# Mutations in an antibody Fv against a Devosia pacifica BON domain-containing protein

Target, the BON domain-containing protein from Devosia pacifica (possibly one domain of it): MRGGQPEKCISSRERAMRDMVMSAVRSKIARDRLRCDQVIISGRPMLTKYRERILRGEFENISLRRSILIADAVGVQIDLQVAA

Starting Fv, numbered sequentially along each chain: VH: EVQLVESGPALVKPTQTLTLTCSFSGFSLSTSDLIVSWIRQPPGKALEWLALIHSVAGLIYITYSSSLKTRLTISKDTSKSQVVLTMTNMDPVDTATYYCARAKSGRTLFDYTFDLWGRGTLVTVSS VL: QPVLTQPPSASGTPGQRVTISCSGSSSFSGYYDASWYQQVPGTAPKLLIYGNNKRPSGVPDRFSGSKSATSASLAISGLQSEDEADYYCAAVDISLDNESVFGGGTKLTVL

Here is the predicted structure of the unmutated complex.
């Protein structure tokens, strides 16, 4: 439910998870110099403006759910460890 | 007042494992912004970043120097208010002053700056 | 191979303005915030500048920072004898999984 929920309504853990996933996406794009036409999200190439915001570390308008979709599109592998 | 103190051996023989402890005082370890890093400096040489552990919202994020990552392990012991670094297979070129430092997030969660440093501990690696 | 390059030395006389540059590699440039550290010989480093141009509490306003797309700069105005120290720039390299990187350091001599 994206359109009606402000950033301040998500938990600090959800925000931290989003930032960790998006940081891996950012690293992958930078390391591999991925072009926008190499990143397909929901059938469409990533916009240049969106790619640049990701590289600048501007994640506040990206939900955790969307960050997982982007991670899949760029080929980021996520290893989740749950600790006691 | 907040303080960090490094402890560990002053002398290590080649091939041995170095264990360094960073002890904290003057703040609570329950904060989501606790970030600790290890940085070393060989005598007369530049600062070299080694590792960082970041506790945030019950999650743990760890990053290592890519050139040294196979030799380094960083961990946090909240019950003792300590962060521990181990470095395997020590060599005379690893002789340096080792610092622990508190970091803060900058514009993004992972833009780290080191706003509080321990006094450092000299580790000499020789036969 | 270091991704942040600083001149090895700089000098000035009391009252003058000195700048110290910090240049990132092409793969690194444009996507980092720079920080600067002062190290008086025999002591631990001290944070001078973060977020390209912000000063922590207690750092005099004669220290200032700036950043362009390809480089960062530390400026010291009204140079004083106690400013004689080593200066390091630093940044996080996003292409190396947020590894922090220090420059090689600049030894500032106050003549």
């Amino acid at each position: 439910m994206r359109g009606g929920q402000p950033e301040k309504c998500i938990s600090s853990r959800e925000r931290a998870m989003r930032d960790m996933v998006m940081s891996a996406v950012r690293s992958k794009i930078a390391r591999d110099r991925l072009r926008c036409d190499q990143v397909i999200i929901s059938g469409r190439p990533m916009l240049t403006k969106y790619r640049e915001r990701i590289l600048r570390g501007e994640f506040e308008n990206i939900s955790l759910r969307r960050s997982i979709l982007i991670a899949d599109a760029v080929g980021v592998q996520i290893d989740l460890q749950v600790a006691a | 007042e907040v303080q960090l103190v490094e402890s560990g051996p002053a002398l290590v023989k080649p091939t041995q494992t170095l264990t360094l402890t960073c002890s904290f005082s003057g703040f609570s370890l329950s904060t989501s912004d606790l970030i600790v890093s290890w940085i070393r400096q060989p005598p007369g040489k530049a600062l070299e970043w080694l590792a960082l552990i970041h506790s945030v919202a019950g999650l743990i994020y760890i990053t290592y120097s890519s050139s040294l990552k196979t030799r380094l392990t960083i961990s946090k012991d909240t019950s003792k208010s300590q962060v521990v670094l181990t470095m395997t297979n020590m060599d005379p070129v690893d002789t340096a002053t080792y610092y622990c430092a508190r970091a803060k997030s900058g514009r993004t969660l992972f833009d780290y700056t080191f706003d509080l440093w321990g006094r450092g501990t000299l580790v000499t690696v020789s036969s | 191979q270091p991704v942040l390059t600083q001149p090895p030395s700089a000098s000035g006389t009391p009252g003058q303005r000195v700048t110290i540059s910090c240049s990132g590699s092409s793969s690194f440039s444009g996507y980092y915030d720079a920080s600067w550290y002062q190290q008086v010989p025999g002591t631990a480093p001290k944070l001078l500048i973060y977020g390209n141009n912000k000063r922590p509490s207690g750092v005099p306003d004669r220290f200032s920072g700036s950043k362009s797309a390809t480089s960062a700069s530390l400026a010291i105005s009204g140079l004083q004898s106690e400013d004689e120290a080593d200066y390091y720039c630093a940044a996080v390299d996003i292409s190396l999984d947020n590894e922090s990187v220090f420059g090689g350091g600049t030894k500032l001599t106050v003549l």

All structures and changes in binding described here were predicted by computer, not measured in the lab.

## Heavy-chain R107Q + L109I and light-chain Y31W + D97H

With R107Q + L109I + Y31W + D97H, the Fv was predicted to bind far less avidly than the starting design. Light-chain Y31 had hydrogen-bonded to target E52, and light-chain D97 had formed a salt bridge with target R31. Heavy-chain R107 had bonded to the backbone of target R56, while heavy-chain L109 lay against target D19. The variant could not be placed reliably, so the loss of polar pairings was only a plausible cause.

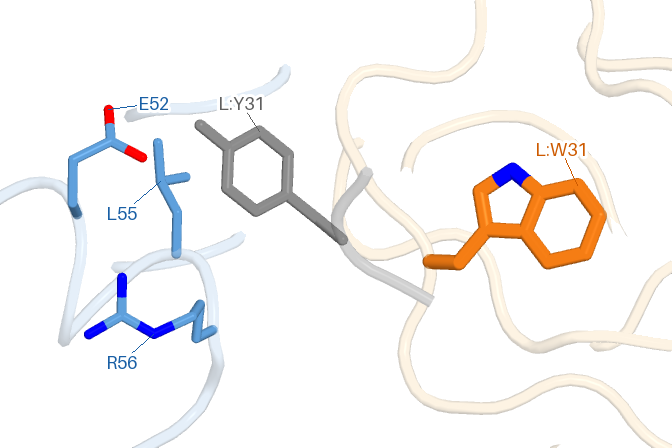
Light-chain Y31W overlaid on the earlier pose, with the old side chain gray, the new one orange and target E52, L55 and R56 blue. Dashes in these pictures mark polar contacts in a single prediction; some don't hold up in repeat predictions, and the text doesn't count them.

## Heavy-chain Y61P and light-chain S27N

Once Y61P + S27N was made, predicted recognition of the target deteriorated sharply, and no dependable binding position emerged. Heavy-chain Y61 had only grazed target M20, as light-chain S27 had target R33, so lost contacts explained little. Proline restricts the backbone and may have distorted CDR-H2.

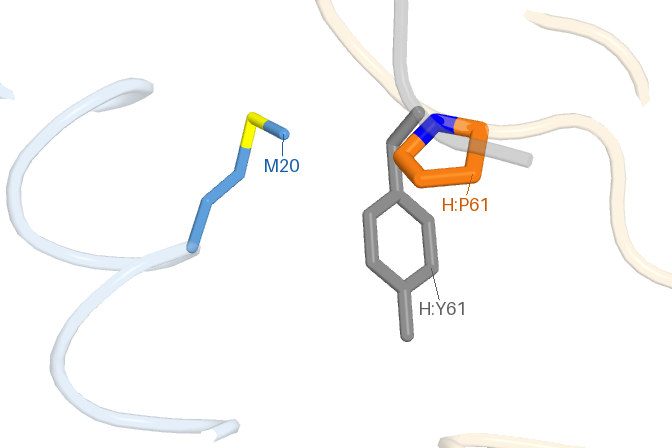
Heavy-chain Y61P beside target M20.

## Heavy-chain F110I and light-chain I94N

Next to the running best, the F110I + I94N variant was modelled as binding far worse, and its placement was uncertain. Heavy-chain F110 had covered target D19, M20 and S23, and light-chain I94 had rested on target R26 and A30 farther along the helix. Removing a broad ring and making a nonpolar residue polar may have weakened both patches.

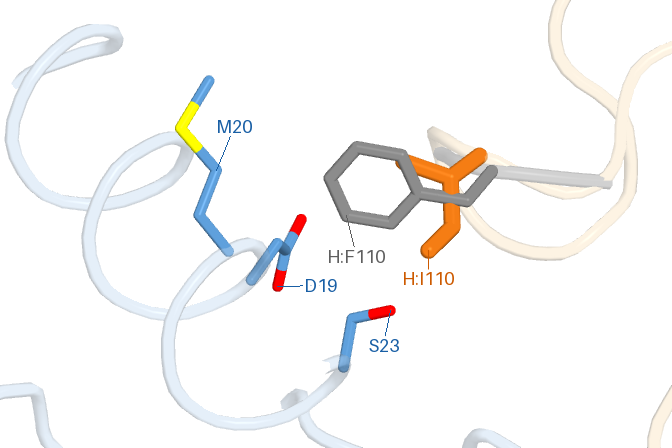
Heavy-chain F110I overlaid on the earlier pose, with target D19, M20 and S23.

## Heavy-chain G58R and light-chain S27D + Y31R + D97E

With G58R + S27D + Y31R + D97E, the Fv was expected to bind far less avidly. Heavy-chain G58 had sat at the edge of target R13, where arginine could add crowding and repulsion. The light-chain mutations removed the Y31 ring from target L55 and R56 and lengthened the acid paired with target R31. The new complex was too uncertain to show which mattered.

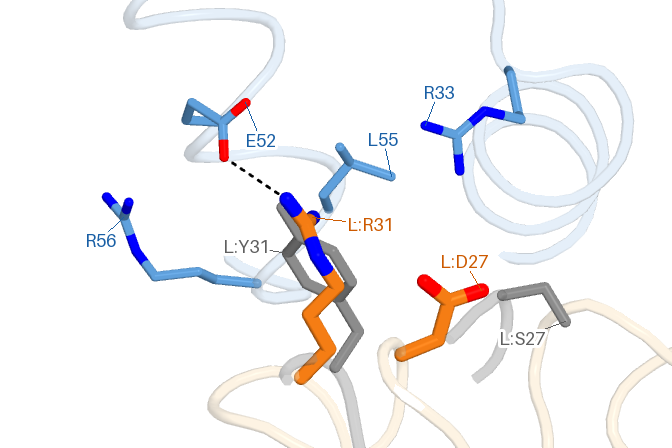
Light-chain Y31R + S27D with target R33, E52, L55 and R56.

## Heavy-chain G58S and light-chain D97L

After G58S + D97L, computed recognition fell steeply, leaving no trustworthy pose. Leucine could not keep the salt bridge from light-chain D97 to target R31, and CDR-H2 may have needed the flexibility of heavy-chain G58. The two effects were not separated.

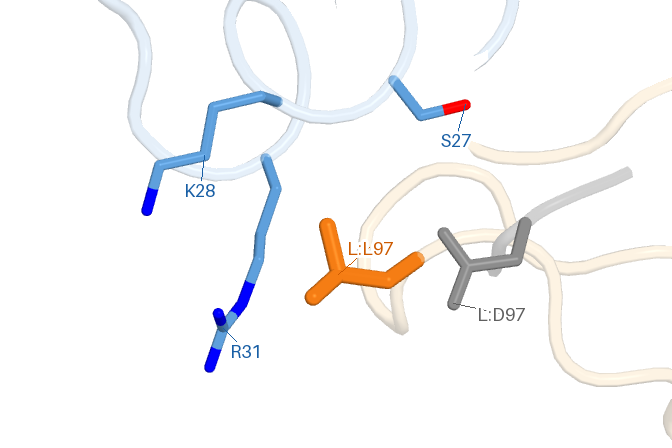
Light-chain D97L with target S27, K28 and R31.

## Heavy-chain H54L + K104M

Compared with the running best, still the starting Fv, the H54L + K104M variant was predicted to bind better. Neither original residue had held a steady target contact. Afterwards, heavy-chain L54 just reached the nonpolar target M20, and heavy-chain M104 still had no partner.

The benefit may have been indirect. Heavy-chain R107 left the backbone of target R56 and the like charge of target R26, forming salt bridges with target E58 and E60 instead. Heavy-chain V56 lost its contact with target A16. Both mutations were carried forward.

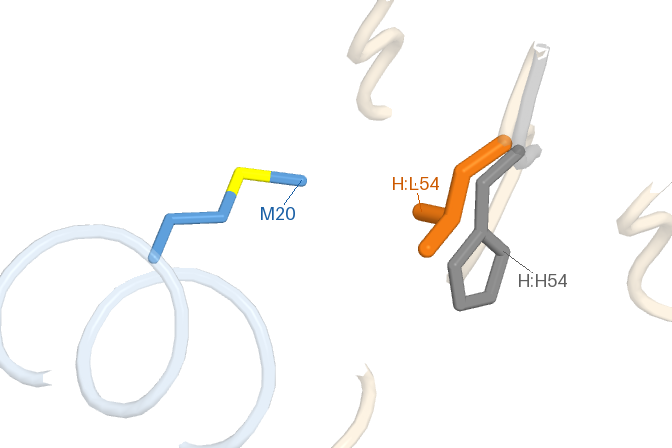
Heavy-chain H54L beside target M20.

## Light-chain Y31W + N98T

With Y31W + N98T, the Fv bound far less avidly in the prediction. Light-chain Y31 had hydrogen-bonded to target E52 and R26 and leaned on target L55 and R56. Tryptophan, larger and lacking the hydroxyl, kept none of this, suggesting a poor fit. Light-chain T98 lost the asparagine's hydrogen bond to target S23, and heavy-chain R107 lost its new salt bridges.

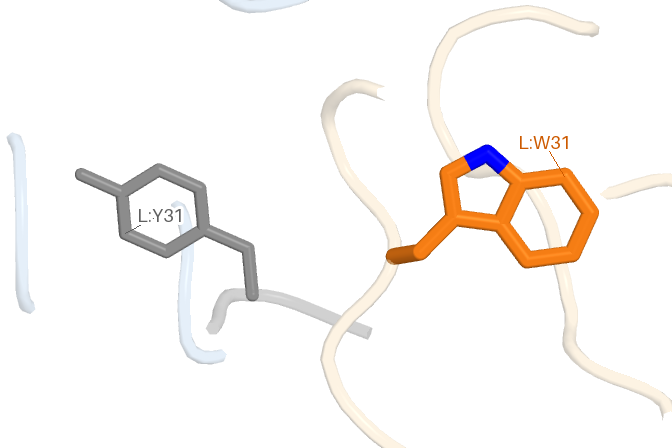
Light-chain Y31W with the earlier Fv overlaid on the new pose and no target residue near enough to draw.

## Heavy-chain T108Y and light-chain I94L

When T108Y + I94L was introduced, predicted recognition deteriorated. Heavy-chain T108 had touched target G57 and F59, whereas tyrosine stretched along target E58 to E60 and hydrogen-bonded to E60. Light-chain L94 reached target R56 but gave up target A30 and S27. The Fv shifted, and heavy-chain R107 lost its salt bridge to target E58, so the new contacts apparently came at the expense of the existing fit.

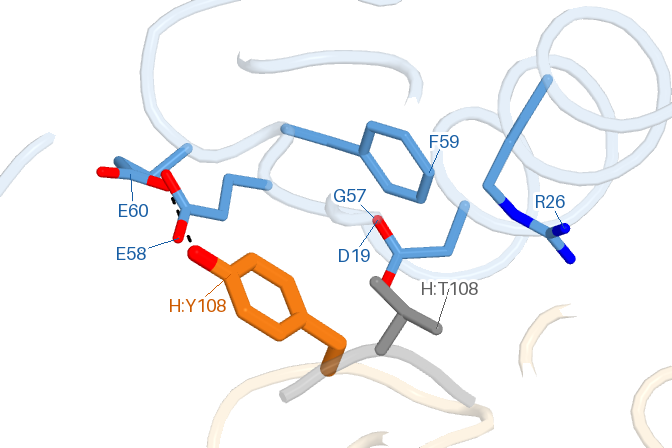
Heavy-chain T108Y with target D19, R26 and G57 to E60.

## Heavy-chain L34I + T108S and light-chain P56A + V92L

Against the running best, the L34I + T108S + P56A + V92L variant was computed to bind better. Heavy-chain S108 kept target F59 but released target G57, which heavy-chain R107 now contacted, although it lost its bridge to target E60. The smaller serine may have made room for its neighbour. Light-chain L92 newly brushed target R26, and the backbone of light-chain L96 bonded to target S27. The other two mutated positions had no steady contact before or after. No single mutation could be credited, and all four were carried forward.

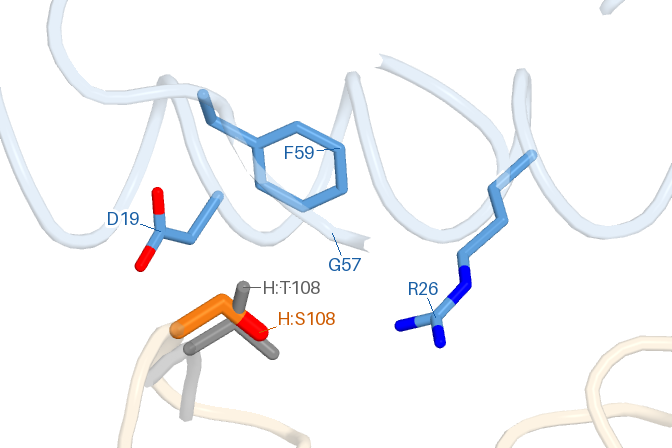
Heavy-chain T108S with target D19, R26, G57 and F59.

## Heavy-chain Y61S + G106Y

With Y61S + G106Y, the Fv was predicted to bind more avidly. Direct contacts did not explain this: heavy-chain position 61 still only skimmed target M20, and heavy-chain position 106 still had no steady partner. Elsewhere, light-chain S95 gained a backbone bond to target S27 and contact with target R31, while light-chain L96 and N98 lost hydrogen bonds and heavy-chain R107 again approached target R26. Both mutations joined the running best.

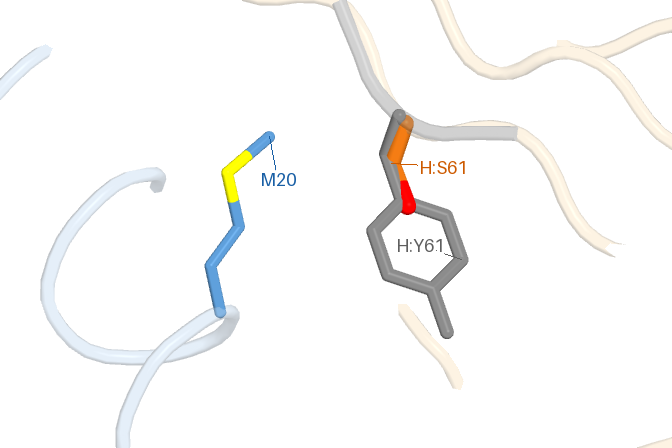
Heavy-chain Y61S beside target M20.

## Heavy-chain L59M + L109S and light-chain S95R + D97Y

Once L59M + L109S + S95R + D97Y was made, modelled recognition declined. Heavy-chain M59 held target M17 and M20 but lost A16. Light-chain Y97 lay on target A24 and S27 without the hydrogen bonds that aspartate had by then formed to S27. Light-chain R95 merely preserved the serine's contacts. Heavy-chain S109 traded packing on target A16 for an added hydrogen bond to target D19, seemingly too little compensation.

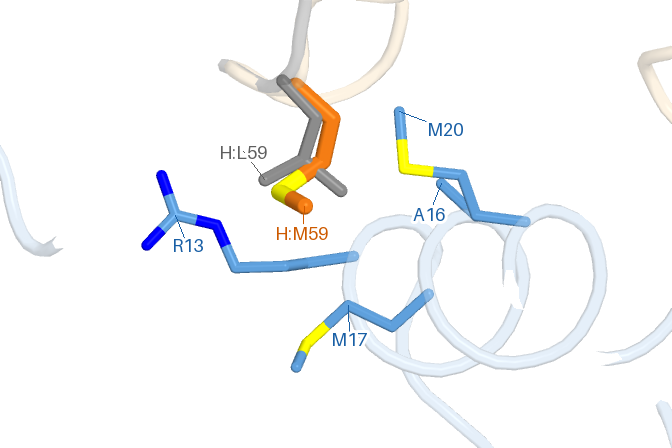
Heavy-chain L59M with target R13, A16, M17 and M20.

## Heavy-chain S108I and light-chain L96H

Next to the running best, the S108I + L96H variant was expected to bind worse. Light-chain position 96 remained marginal to target S27. Heavy-chain I108 kept target F59 and added D19, but heavy-chain R107 came away from target G57, consistent with extra bulk disturbing CDR-H3.

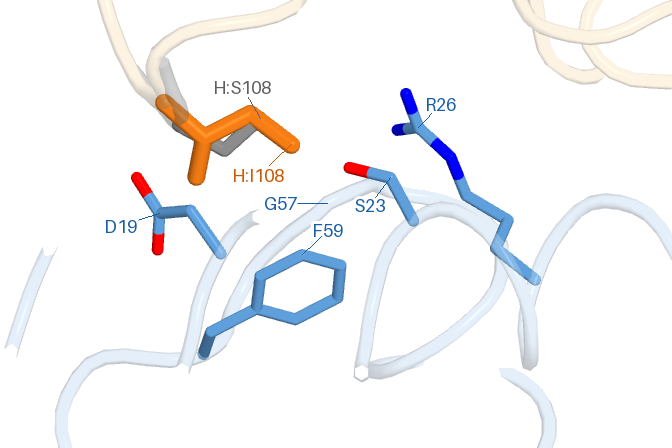
Heavy-chain S108I with target D19, S23, R26, G57 and F59.

## Heavy-chain S61L + S108Q and light-chain I94N + S95Y

With S61L + S108Q + I94N + S95Y, predicted binding was far less avid. Heavy-chain L61 settled against target M20, and heavy-chain Q108 hydrogen-bonded to target S23 and took over target G57 from heavy-chain R107. However, light-chain positions 94, 95 and 97 all lost backbone bonds to target S27, and light-chain N94 no longer rested on target R26. The loosening of CDR-L3 probably outweighed the new contacts.

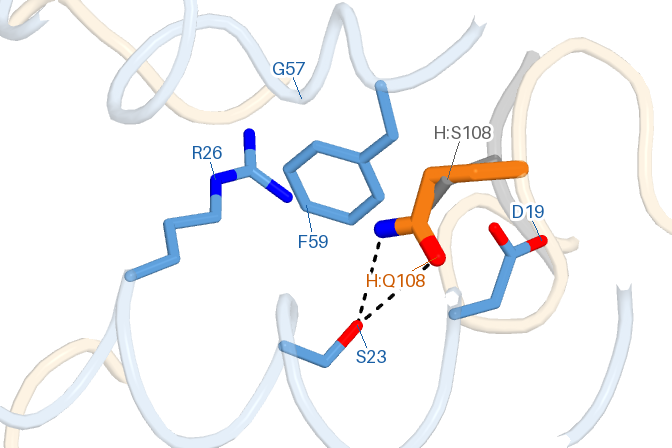
Heavy-chain S108Q with target D19, S23, R26, G57 and F59.

## Heavy-chain L59I + I60T

After L59I + I60T, computed recognition continued essentially unaltered. Heavy-chain I59 retained target M20 but lost A16 and M17, while heavy-chain A57 picked up target S12, perhaps offsetting the loss. Heavy-chain position 60 stayed at the fringe of target M20. The mutations were not kept.

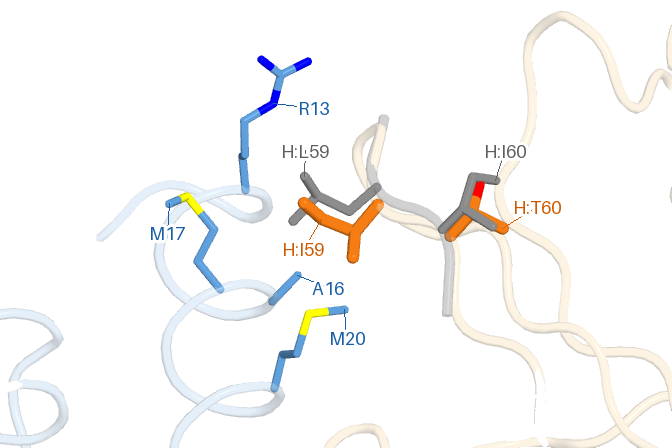
Heavy-chain L59I + I60T with target R13, A16, M17 and M20.

## Heavy-chain A57V + S108V

Relative to the running best, the A57V + S108V variant was predicted to bind worse. Both valines kept the old contacts, with heavy-chain V57 adding target S12 and heavy-chain V108 adding target D19. Yet heavy-chain R107 lost target G57, as it had beside isoleucine and glutamine, again suggesting that its neighbour was best kept small.

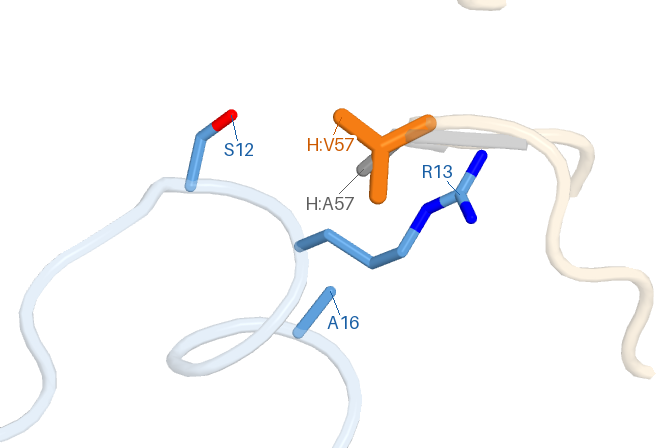
Heavy-chain A57V with target S12, R13 and A16.

## Heavy-chain D111E and light-chain N98I

With D111E + N98I, the Fv was modelled as binding far less avidly. Heavy-chain E111 preserved the salt bridge to target R26, and light-chain position 98 touched the target only lightly either way. The losses lay elsewhere: light-chain S95 gave up its backbone bonds to target S27 and R31, and heavy-chain R107 left target G57. Either the longer acid or the branched isoleucine may have displaced the loops.

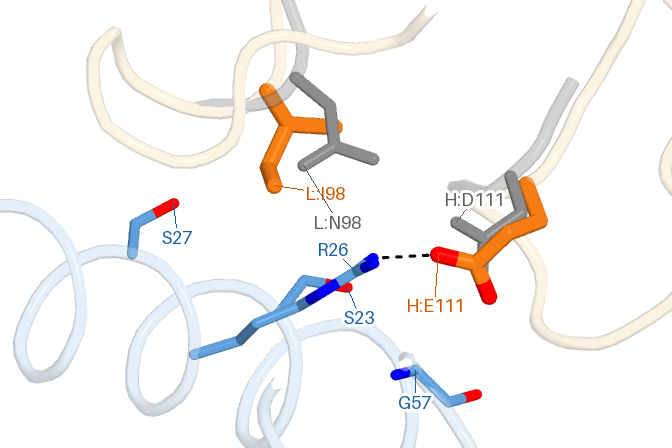
Heavy-chain D111E and light-chain N98I with target S23, R26, S27 and G57.

## Heavy-chain D111Y and light-chain Y31R + I94L + D97Y

When D111Y + Y31R + I94L + D97Y was made, predicted recognition deteriorated greatly. Heavy-chain Y111 replaced the salt bridge to target R26 with hydrogen bonds and packing around target R26, R56 and G57. Light-chain R31 paired with target E52, but approached the positive target R51 and lost target R56. Light-chain positions 94, 95 and 97 lost their bonds to target S27. Poorer charge matching and a looser CDR-L3 may both have contributed.

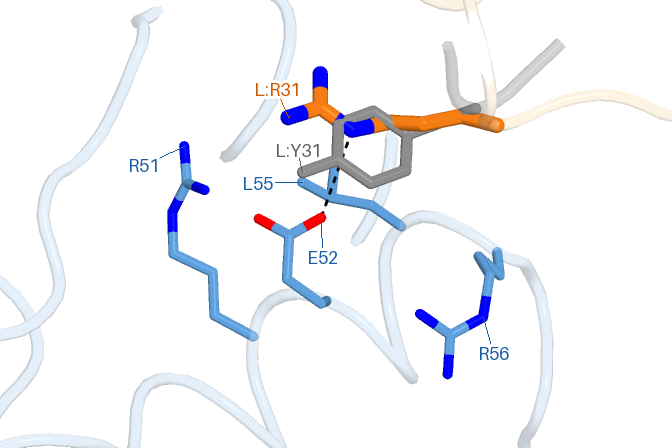
Light-chain Y31R with target R51, E52, L55 and R56.

## The best design and what the predictions favored

The best design carried heavy-chain L34I + H54L + Y61S + K104M + G106Y + T108S and light-chain P56A + V92L, and was predicted to bind far better than the start.

Its sequence: VH: EVQLVESGPALVKPTQTLTLTCSFSGFSLSTSDIIVSWIRQPPGKALEWLALILSVAGLISITYSSSLKTRLTISKDTSKSQVVLTMTNMDPVDTATYYCARAMSYRSLFDYTFDLWGRGTLVTVSS VL: QPVLTQPPSASGTPGQRVTISCSGSSSFSGYYDASWYQQVPGTAPKLLIYGNNKRASGVPDRFSGSKSATSASLAISGLQSEDEADYYCAALDISLDNESVFGGGTKLTVL

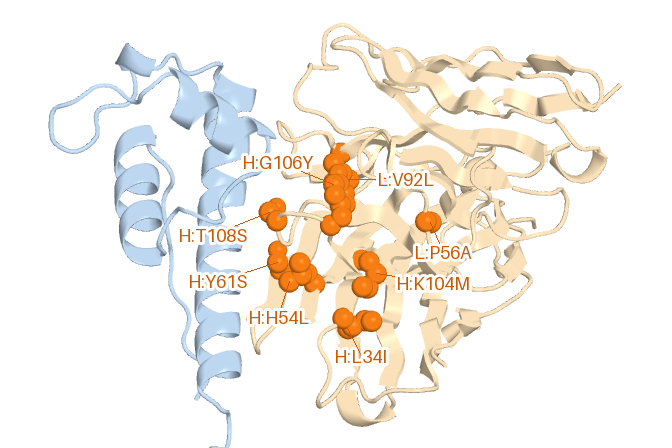
The whole final complex, with the target pale blue, the Fv pale orange and the mutated side chains as orange spheres.

The predictions favored nonpolar side chains along the target's helical face from R13 to A30. Heavy-chain A57 met target R13, heavy-chain L59, L109 and F110 covered the stretch from target A16 to S23, and light-chain I94 lay on target R26 and A30. Isoleucine appeared tolerable at heavy-chain position 59.

Around this surface, they favored closely fitted polar contacts: the short acid of heavy-chain D111 against target R26, light-chain D97 and the CDR-L3 backbone at target S27, and light-chain Y31 bonding to target E52 while resting on target L55 and R56. At the target's G57 to F59 loop, they favored a small serine at heavy-chain position 108 beside heavy-chain R107.

The changes to avoid were added bulk at heavy-chain position 108, proline in CDR-H2, and replacement of heavy-chain G58, F110 or D111 or light-chain Y31, I94, D97 or N98, although none was tested alone. Extra contacts often accompanied worse predicted binding, whereas the gains came mostly from mutations at the margins of the interface or outside it that left its main side chains intact.